Q: What is the target, and where is its site?

A: It is a Gemmatimonadota bacterium protein containing a light-independent protochlorophyllide reductase subunit B-like C-terminal domain. The modeled site spans helices and adjoining loops. Structures and binding effects here are computed, with no experimental test.

Q: The target sequence is: MVTTGRDDAFTDDGQRTTEGAPAWSAAAQERLGRVPGFVRGMVKKIYADYARERGIAEITPAVMDTARAELGLEGM

The starting nanobody, numbered sequentially along its chain, is: EVQLVESGGGLVRAGGSLRLSCAASLRTFSGGLKIIGWFRQDPGKEREFVAAILASGSATSYPDSVKGRFTISKDNARNAVYLQMNNLKPEDTAVYYCAVLLIGPNGRLEEIYWGQGTQVTVSS

Structure prediction before any mutation:
């Protein structure tokens, strides 16, 4: 999974801080890609923030379903 | 019914501030993600996302171009959504639209409602 590391750099650098940038599964990326382009960035940000707040490392379709139910249920 | 009535646009000098208002009458929507947002558009171009707030009020989103300068907020007592725009720049000149977006379970936009638009002009 971590492909940015080098084979000859063993224990000295694991410091690649990507706070607030969870991974997206291929299936989640496909679902996000169906969102119209002018709002896709907004929708992506909403799910990314949801995942970061809850310590979720990878956004999957299941994560997106849970987030939508939790974030979008309150009516006006 | 969803009703959107915008106000607050106008002419302002660069560096100044302006507050847009959107009177939004929203119906209960279940099974999807309900987003209230502001978008802007230059003539002949696509609408650009500016700010969003979930109808619950629990989360907001901004693109980098306005982050730190614009703030979206919601006043439940008045059924209103506001966009506070600070440190305005000439490139912020555009027609600003309030919108309500309903995003279904598969990620598709099921419904979108737009206001009429209000002109914001920032002069140097």
């Amino acid at each position: 999974m971590v492909t940015t590391g080098r084979d000859d750099a063993f224990t000295d650098d694991g410091q690649r801080t990507t706070e607030g940038a969870p991974a997206w599964s291929a299936a989640a990326q496909e679902r996000l890609g169906r969102v119209p382009g002018f709002v896709r960035g907004m929708v992506k940000k909403i799910y990314a923030d949801y995942a970061r707040e809850r310590g979720i490392a990878e956004i999957t379709p299941a994560v997106m379903d849970t987030a939508r139910a939790e974030l979008g249920l309150e009516g006006m | 019914e969803v009703q959107l009535v915008e106000s607050g646009g106008g002419l302002v000098r660069a560096g100044g501030s302006l507050r847009l208002s959107c009177a939004a009458s929203l119906r209960t929507f279940s099974g999807g993600l309900k987003i209230i947002g502001w978008f802007r558009q230059d003539p002949g171009k696509e609408r650009e996302f500016v700010a969003a707030i979930l109808a619950s009020g629990s989360a907001t989103s901004y693109p980098d171009s306005v982050k730190g300068r614009f703030t979206i907020s919601k006043d439940n007592a008045r059924n209103a959504v506001y966009l506070q725009m600070n440190n305005l720049k000439p490139e912020d000149t555009a027609v600003y639209y309030c919108a309500v977006l309903l995003i279904g379970p598969n990620g598709r936009l099921e419904e979108i409602y737009w206001g009429q638009g209000t002109q914001v002009t920032v002069s140097s």

The first trial changes binder G to S at position 107, in CDR3, where glycine grazes target R31, R34 and V35. Is the predicted binder better or worse?

A: Neither; it stays comparable. Serine rests against target R31, but binder P105 leaves target R68, perhaps an even trade. The starting design stays.

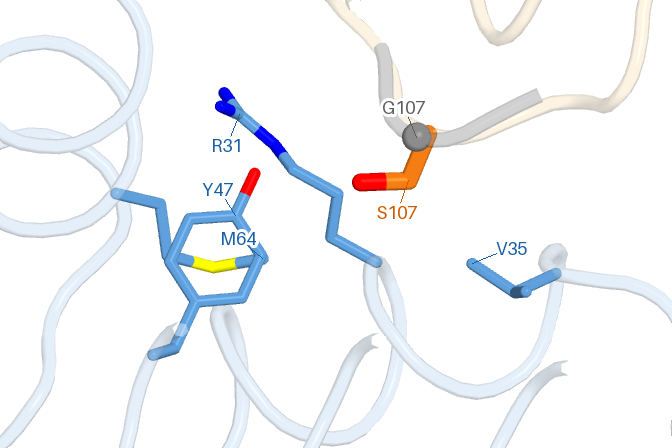
G to S at position 107 near target R31 and V35, with the old side chain gray, the new orange and target residues blue. These views use one predicted model apiece and draw its polar contacts as dashes; some don't hold up in repeat predictions, and the text doesn't count them.

Q: CDR1's F29 brushes target L73. Is binding predicted to loosen after F to Y at position 29?

A: No, it is about equally tight. Tyrosine only skims target E74 and G75, and is not kept.

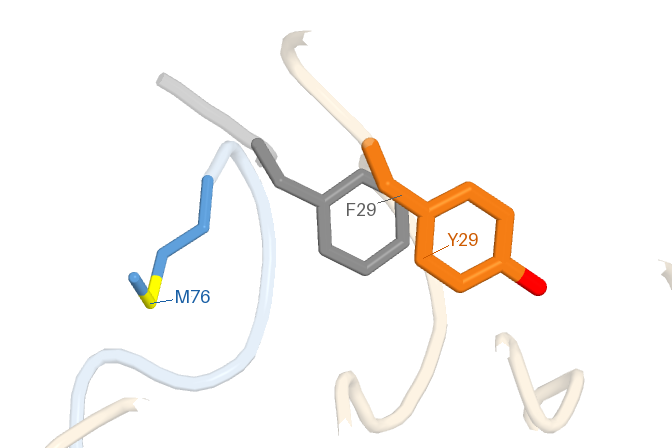
F to Y at position 29, with target M76.

Q: Does F to H at position 29 leave predicted binding unchanged?

A: Yes, essentially. Histidine makes no lasting contact, suggesting this ring contributes little here. Phenylalanine stays.

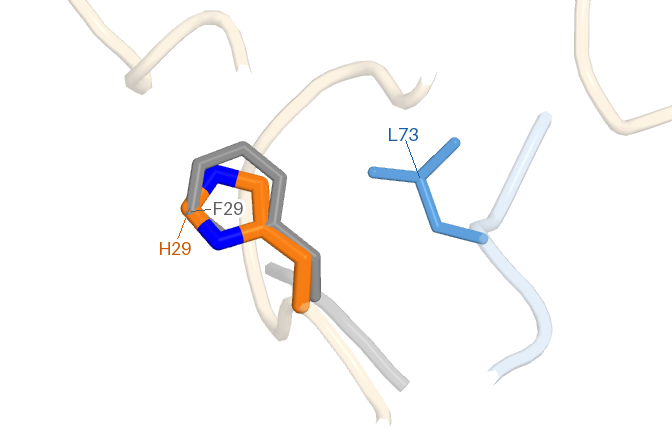
F to H at position 29, overlaid near target L73.

Q: CDR2's T60 has no regular target contact. How is predicted binding affected by T to L at position 60?

A: It isn't, really. Leucine finds no partner either, and is dropped.

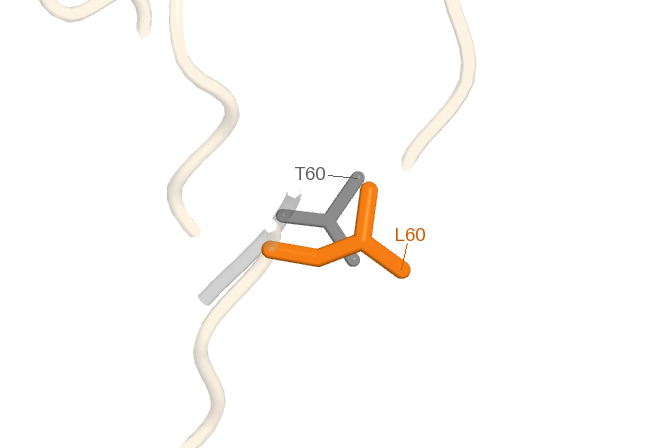
T to L at position 60, with no target residue close enough to draw.

Q: CDR2's A55 lies against target M76. With A to G at position 55, is modeled binding tighter or looser?

A: Neither. The contact disappears with the methyl group, so it seems dispensable. The starting design remains.

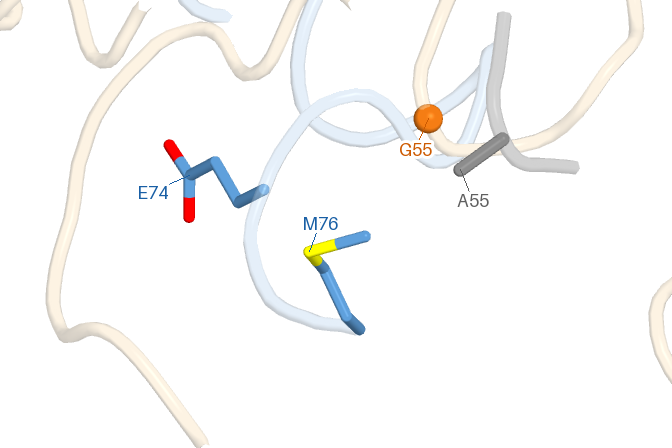
A to G at position 55, with target E74 and M76.

Q: CDR2's S56 touches target E74. Does S to N at position 56 make a better or worse predicted binder?

A: A better one, now the best design so far. Asparagine hydrogen-bonds to target L71's backbone and meets L73, while binder K34 gains a backbone hydrogen bond with L73. The longer polar side chain may help seat this stretch of the target.

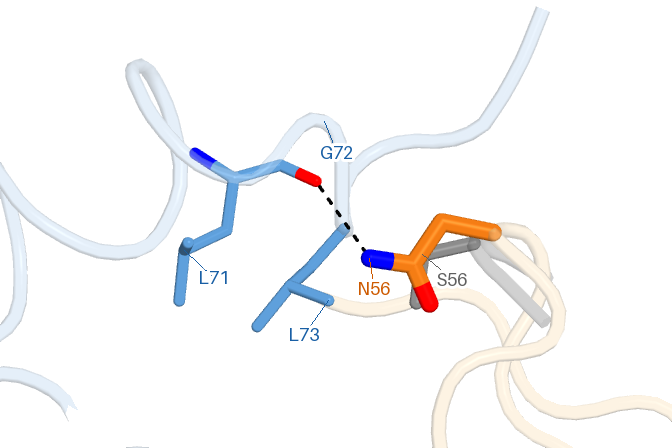
S to N at position 56, overlaid near target L71, G72 and L73.

Q: Next come L to A at position 33, A to N at position 59 and T to I at position 60. Binder L33 contacts target V43, R68 and L73; A59 contacts M42 and I46; T60 grazes M42. Is binding predicted to loosen?

A: Yes, greatly, and no reliable binding arrangement emerges. Shrinking leucine or putting an amide against hydrophobic residues could be responsible, but neither is isolated. All are discarded.

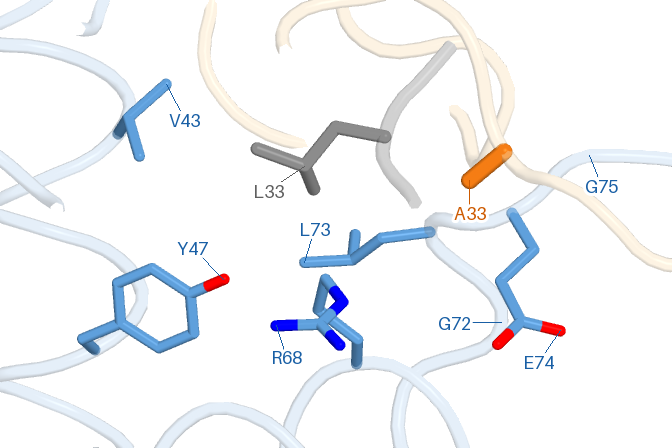
L to A at position 33, laid onto the earlier pose near target V43, Y47, R68 and L73.

Q: In CDR2, A52 skims target V39 and M42, and A55 skims L73 and G75. Do A to S at position 52 and A to T at position 55 leave predicted binding unchanged?

A: No, it goes down, so both alanines stay. Serine remains marginal, and threonine hydrogen-bonds to the backbone of target L73 and G75. Binder K34 and I103 lose contacts, possibly outweighing that gain.

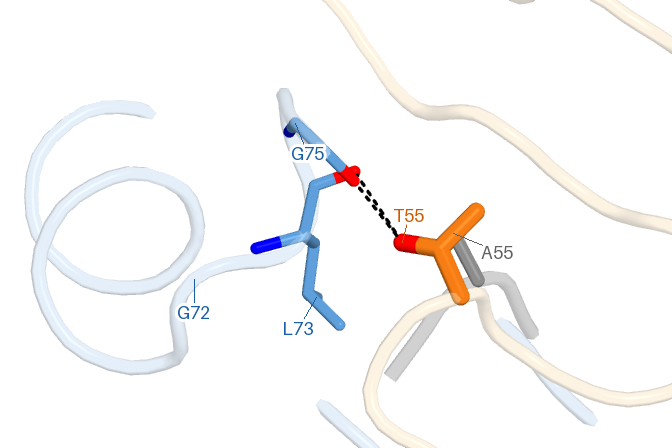
A to T at position 55, with target G72, L73 and G75.

Q: The backbone of CDR1's G31 hydrogen-bonds to target R68 and E74. How is predicted binding affected by G to D at position 31?

A: Positively, and the mutation is kept. Only the R68 bond remains, but a negative charge may suit that arginine's surroundings. An unfavorable approach between binder R108 and target R34 also disappears.

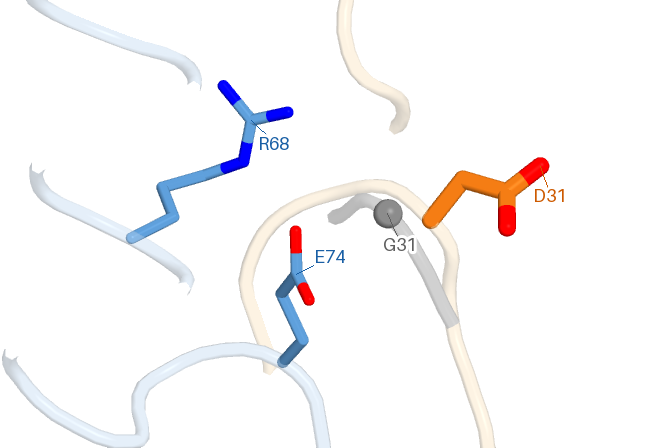
G to D at position 31, with target R68 and E74.

Q: CDR1's S30 brushes target E74. Against the best design so far, is S to P at position 30 predicted tighter or looser?

A: Looser, so serine stays. Proline grazes target M76, and the backbone bonds from binder D31 to target R68 and binder K34 to target L73 vanish. Its rigid ring probably distorts the loop.

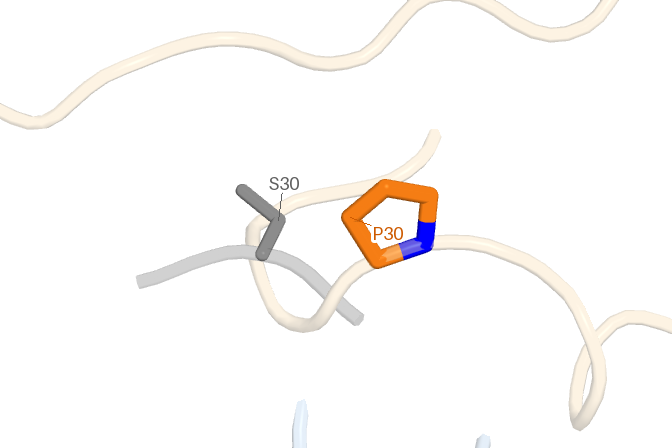
S to P at position 30, overlaid, with no target residue close enough to draw.

Q: CDR2's S61 hydrogen-bonds to target F38's backbone and touches M42; the backbone of CDR3's P105 bonds to target R31. Do S to T at position 61 and P to E at position 105 make a better or worse predicted binder?

A: A better one; both carry forward. Threonine loses the hydrogen bond but sits against target V39 and M42, while glutamate retains the R31 bond. The added methyl may suit that hydrophobic patch, though credit cannot be divided.

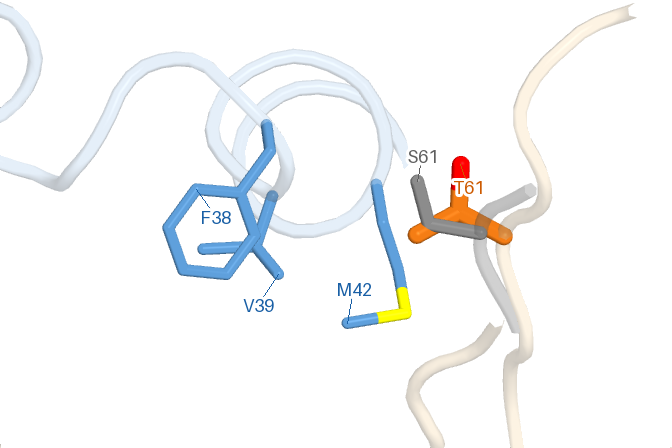
S to T at position 61, with target F38, V39 and M42.

Q: CDR2's L54 nestles against target M42, I46 and L73. Is binding predicted to loosen after L to W at position 54?

A: Yes, greatly. Tryptophan reaches target I46 and L71, but the binder shifts and loses CDR1 hydrogen bonds. The ring is probably too bulky; leucine stays.

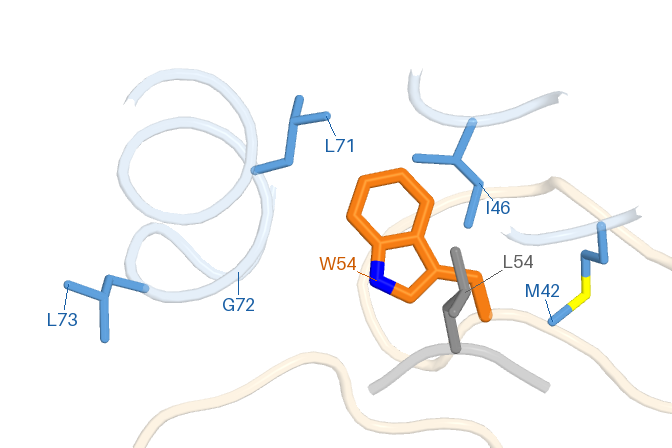
L to W at position 54, with target M42, I46, L71 and L73.

Q: Binder F29 now contacts target G75 and M76, and R108 grazes target R34. Do F to Y at position 29, L to W at position 54 and R to D at position 108 together leave predicted binding unchanged?

A: No, it goes down, and none is kept. Tyrosine loses contact, aspartate only skims target R34, and CDR1 again loses hydrogen bonds. Tryptophan, again against target I46 and L71, is the likely cause, given its effect alone.

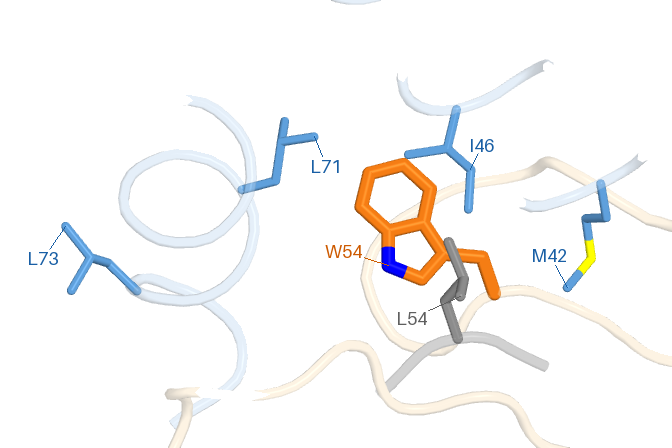
L to W at position 54 in the combined variant, with target M42, I46, L71 and L73.

Q: CDR3's I112 has no lasting target contact. How is predicted binding affected by I to Q at position 112?

A: Very negatively, so isoleucine stays. Glutamine makes no contact either, yet CDR1 loses hydrogen bonds. Local contacts don't explain this; isoleucine might support the binder's loops.

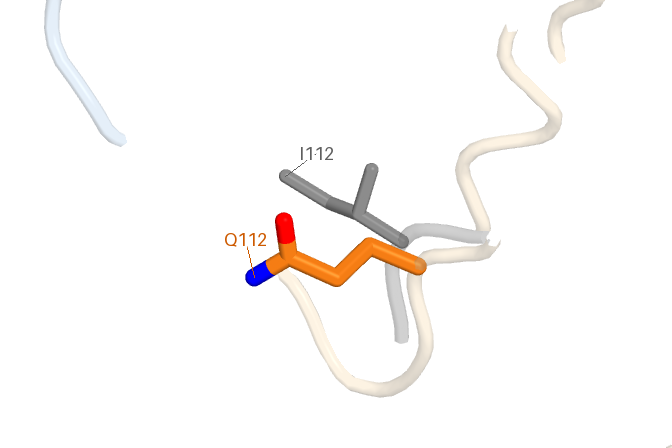
I to Q at position 112, overlaid, with no target residue close enough to draw.

Q: Binder N56 bonds to target L71's backbone and touches L73. Is N to F at position 56 predicted tighter or looser?

A: Far looser, so asparagine stays. Phenylalanine lies against target E74 and G75, the binder moves, and CDR1 bonds break. A large ring unable to hydrogen-bond seems poorly suited here.

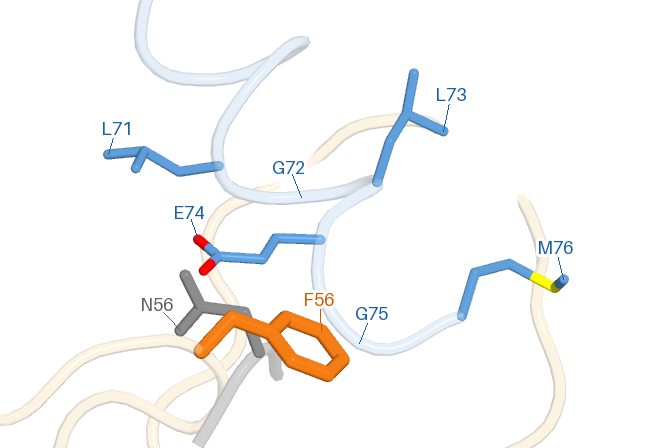
N to F at position 56, with target L71 through M76.

Q: Binder G32 and N106 make backbone hydrogen bonds to target R68 and R34, respectively; E111 has no steady partner. Do G to Y at position 32, N to G at position 106 and E to Y at position 111 make a better or worse predicted binder?

A: A better one; all are kept. Binder Y32 grazes target R68 and G72, G106 retains its bond, and Y111 makes no steady contact. The binder repositions: its D31 forms a salt bridge with target R68, and its L33 trades target L73 for Y47 and L71. That reseating may explain the gain, which no single mutation can claim.

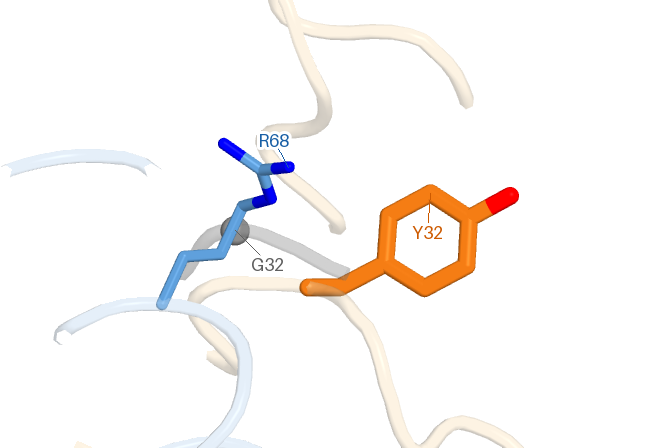
G to Y at position 32, overlaid near target R68.

Q: Which design is best overall?

A: That last one, predicted to bind far better than the start, with a confidently modeled interface: EVQLVESGGGLVRAGGSLRLSCAASLRTFSDYLKIIGWFRQDPGKEREFVAAILANGSATTYPDSVKGRFTISKDNARNAVYLQMNNLKPEDTAVYYCAVLLIGEGGRLEYIYWGQGTQVTVSS

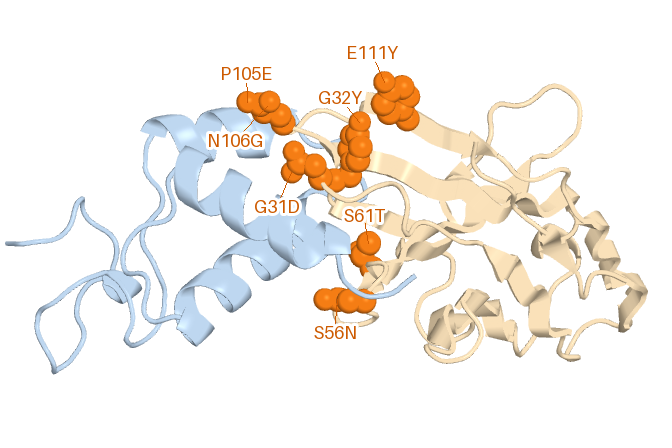
The final complex, with the target pale blue, the binder pale orange and mutated side chains as orange spheres.

Q: What does this target want from a binder?

A: The predictions favor hydrophobic coverage of target F38, V39, M42, V43 and I46, supplied by binder L33, I35, L54, A59 and L101 and framework F39 and F49, with T61's methyl-bearing side chain alongside. Around that patch, they favor an acid at binder position 31 facing target R68, a modest polar side chain at 56, finally bonding to target E74, and CDR3 backbone bonds to target R34 and V35. They disfavor bulky aromatics at binder positions 54 and 56, proline at 30, and glutamine at 112, even though that position lies outside the interface.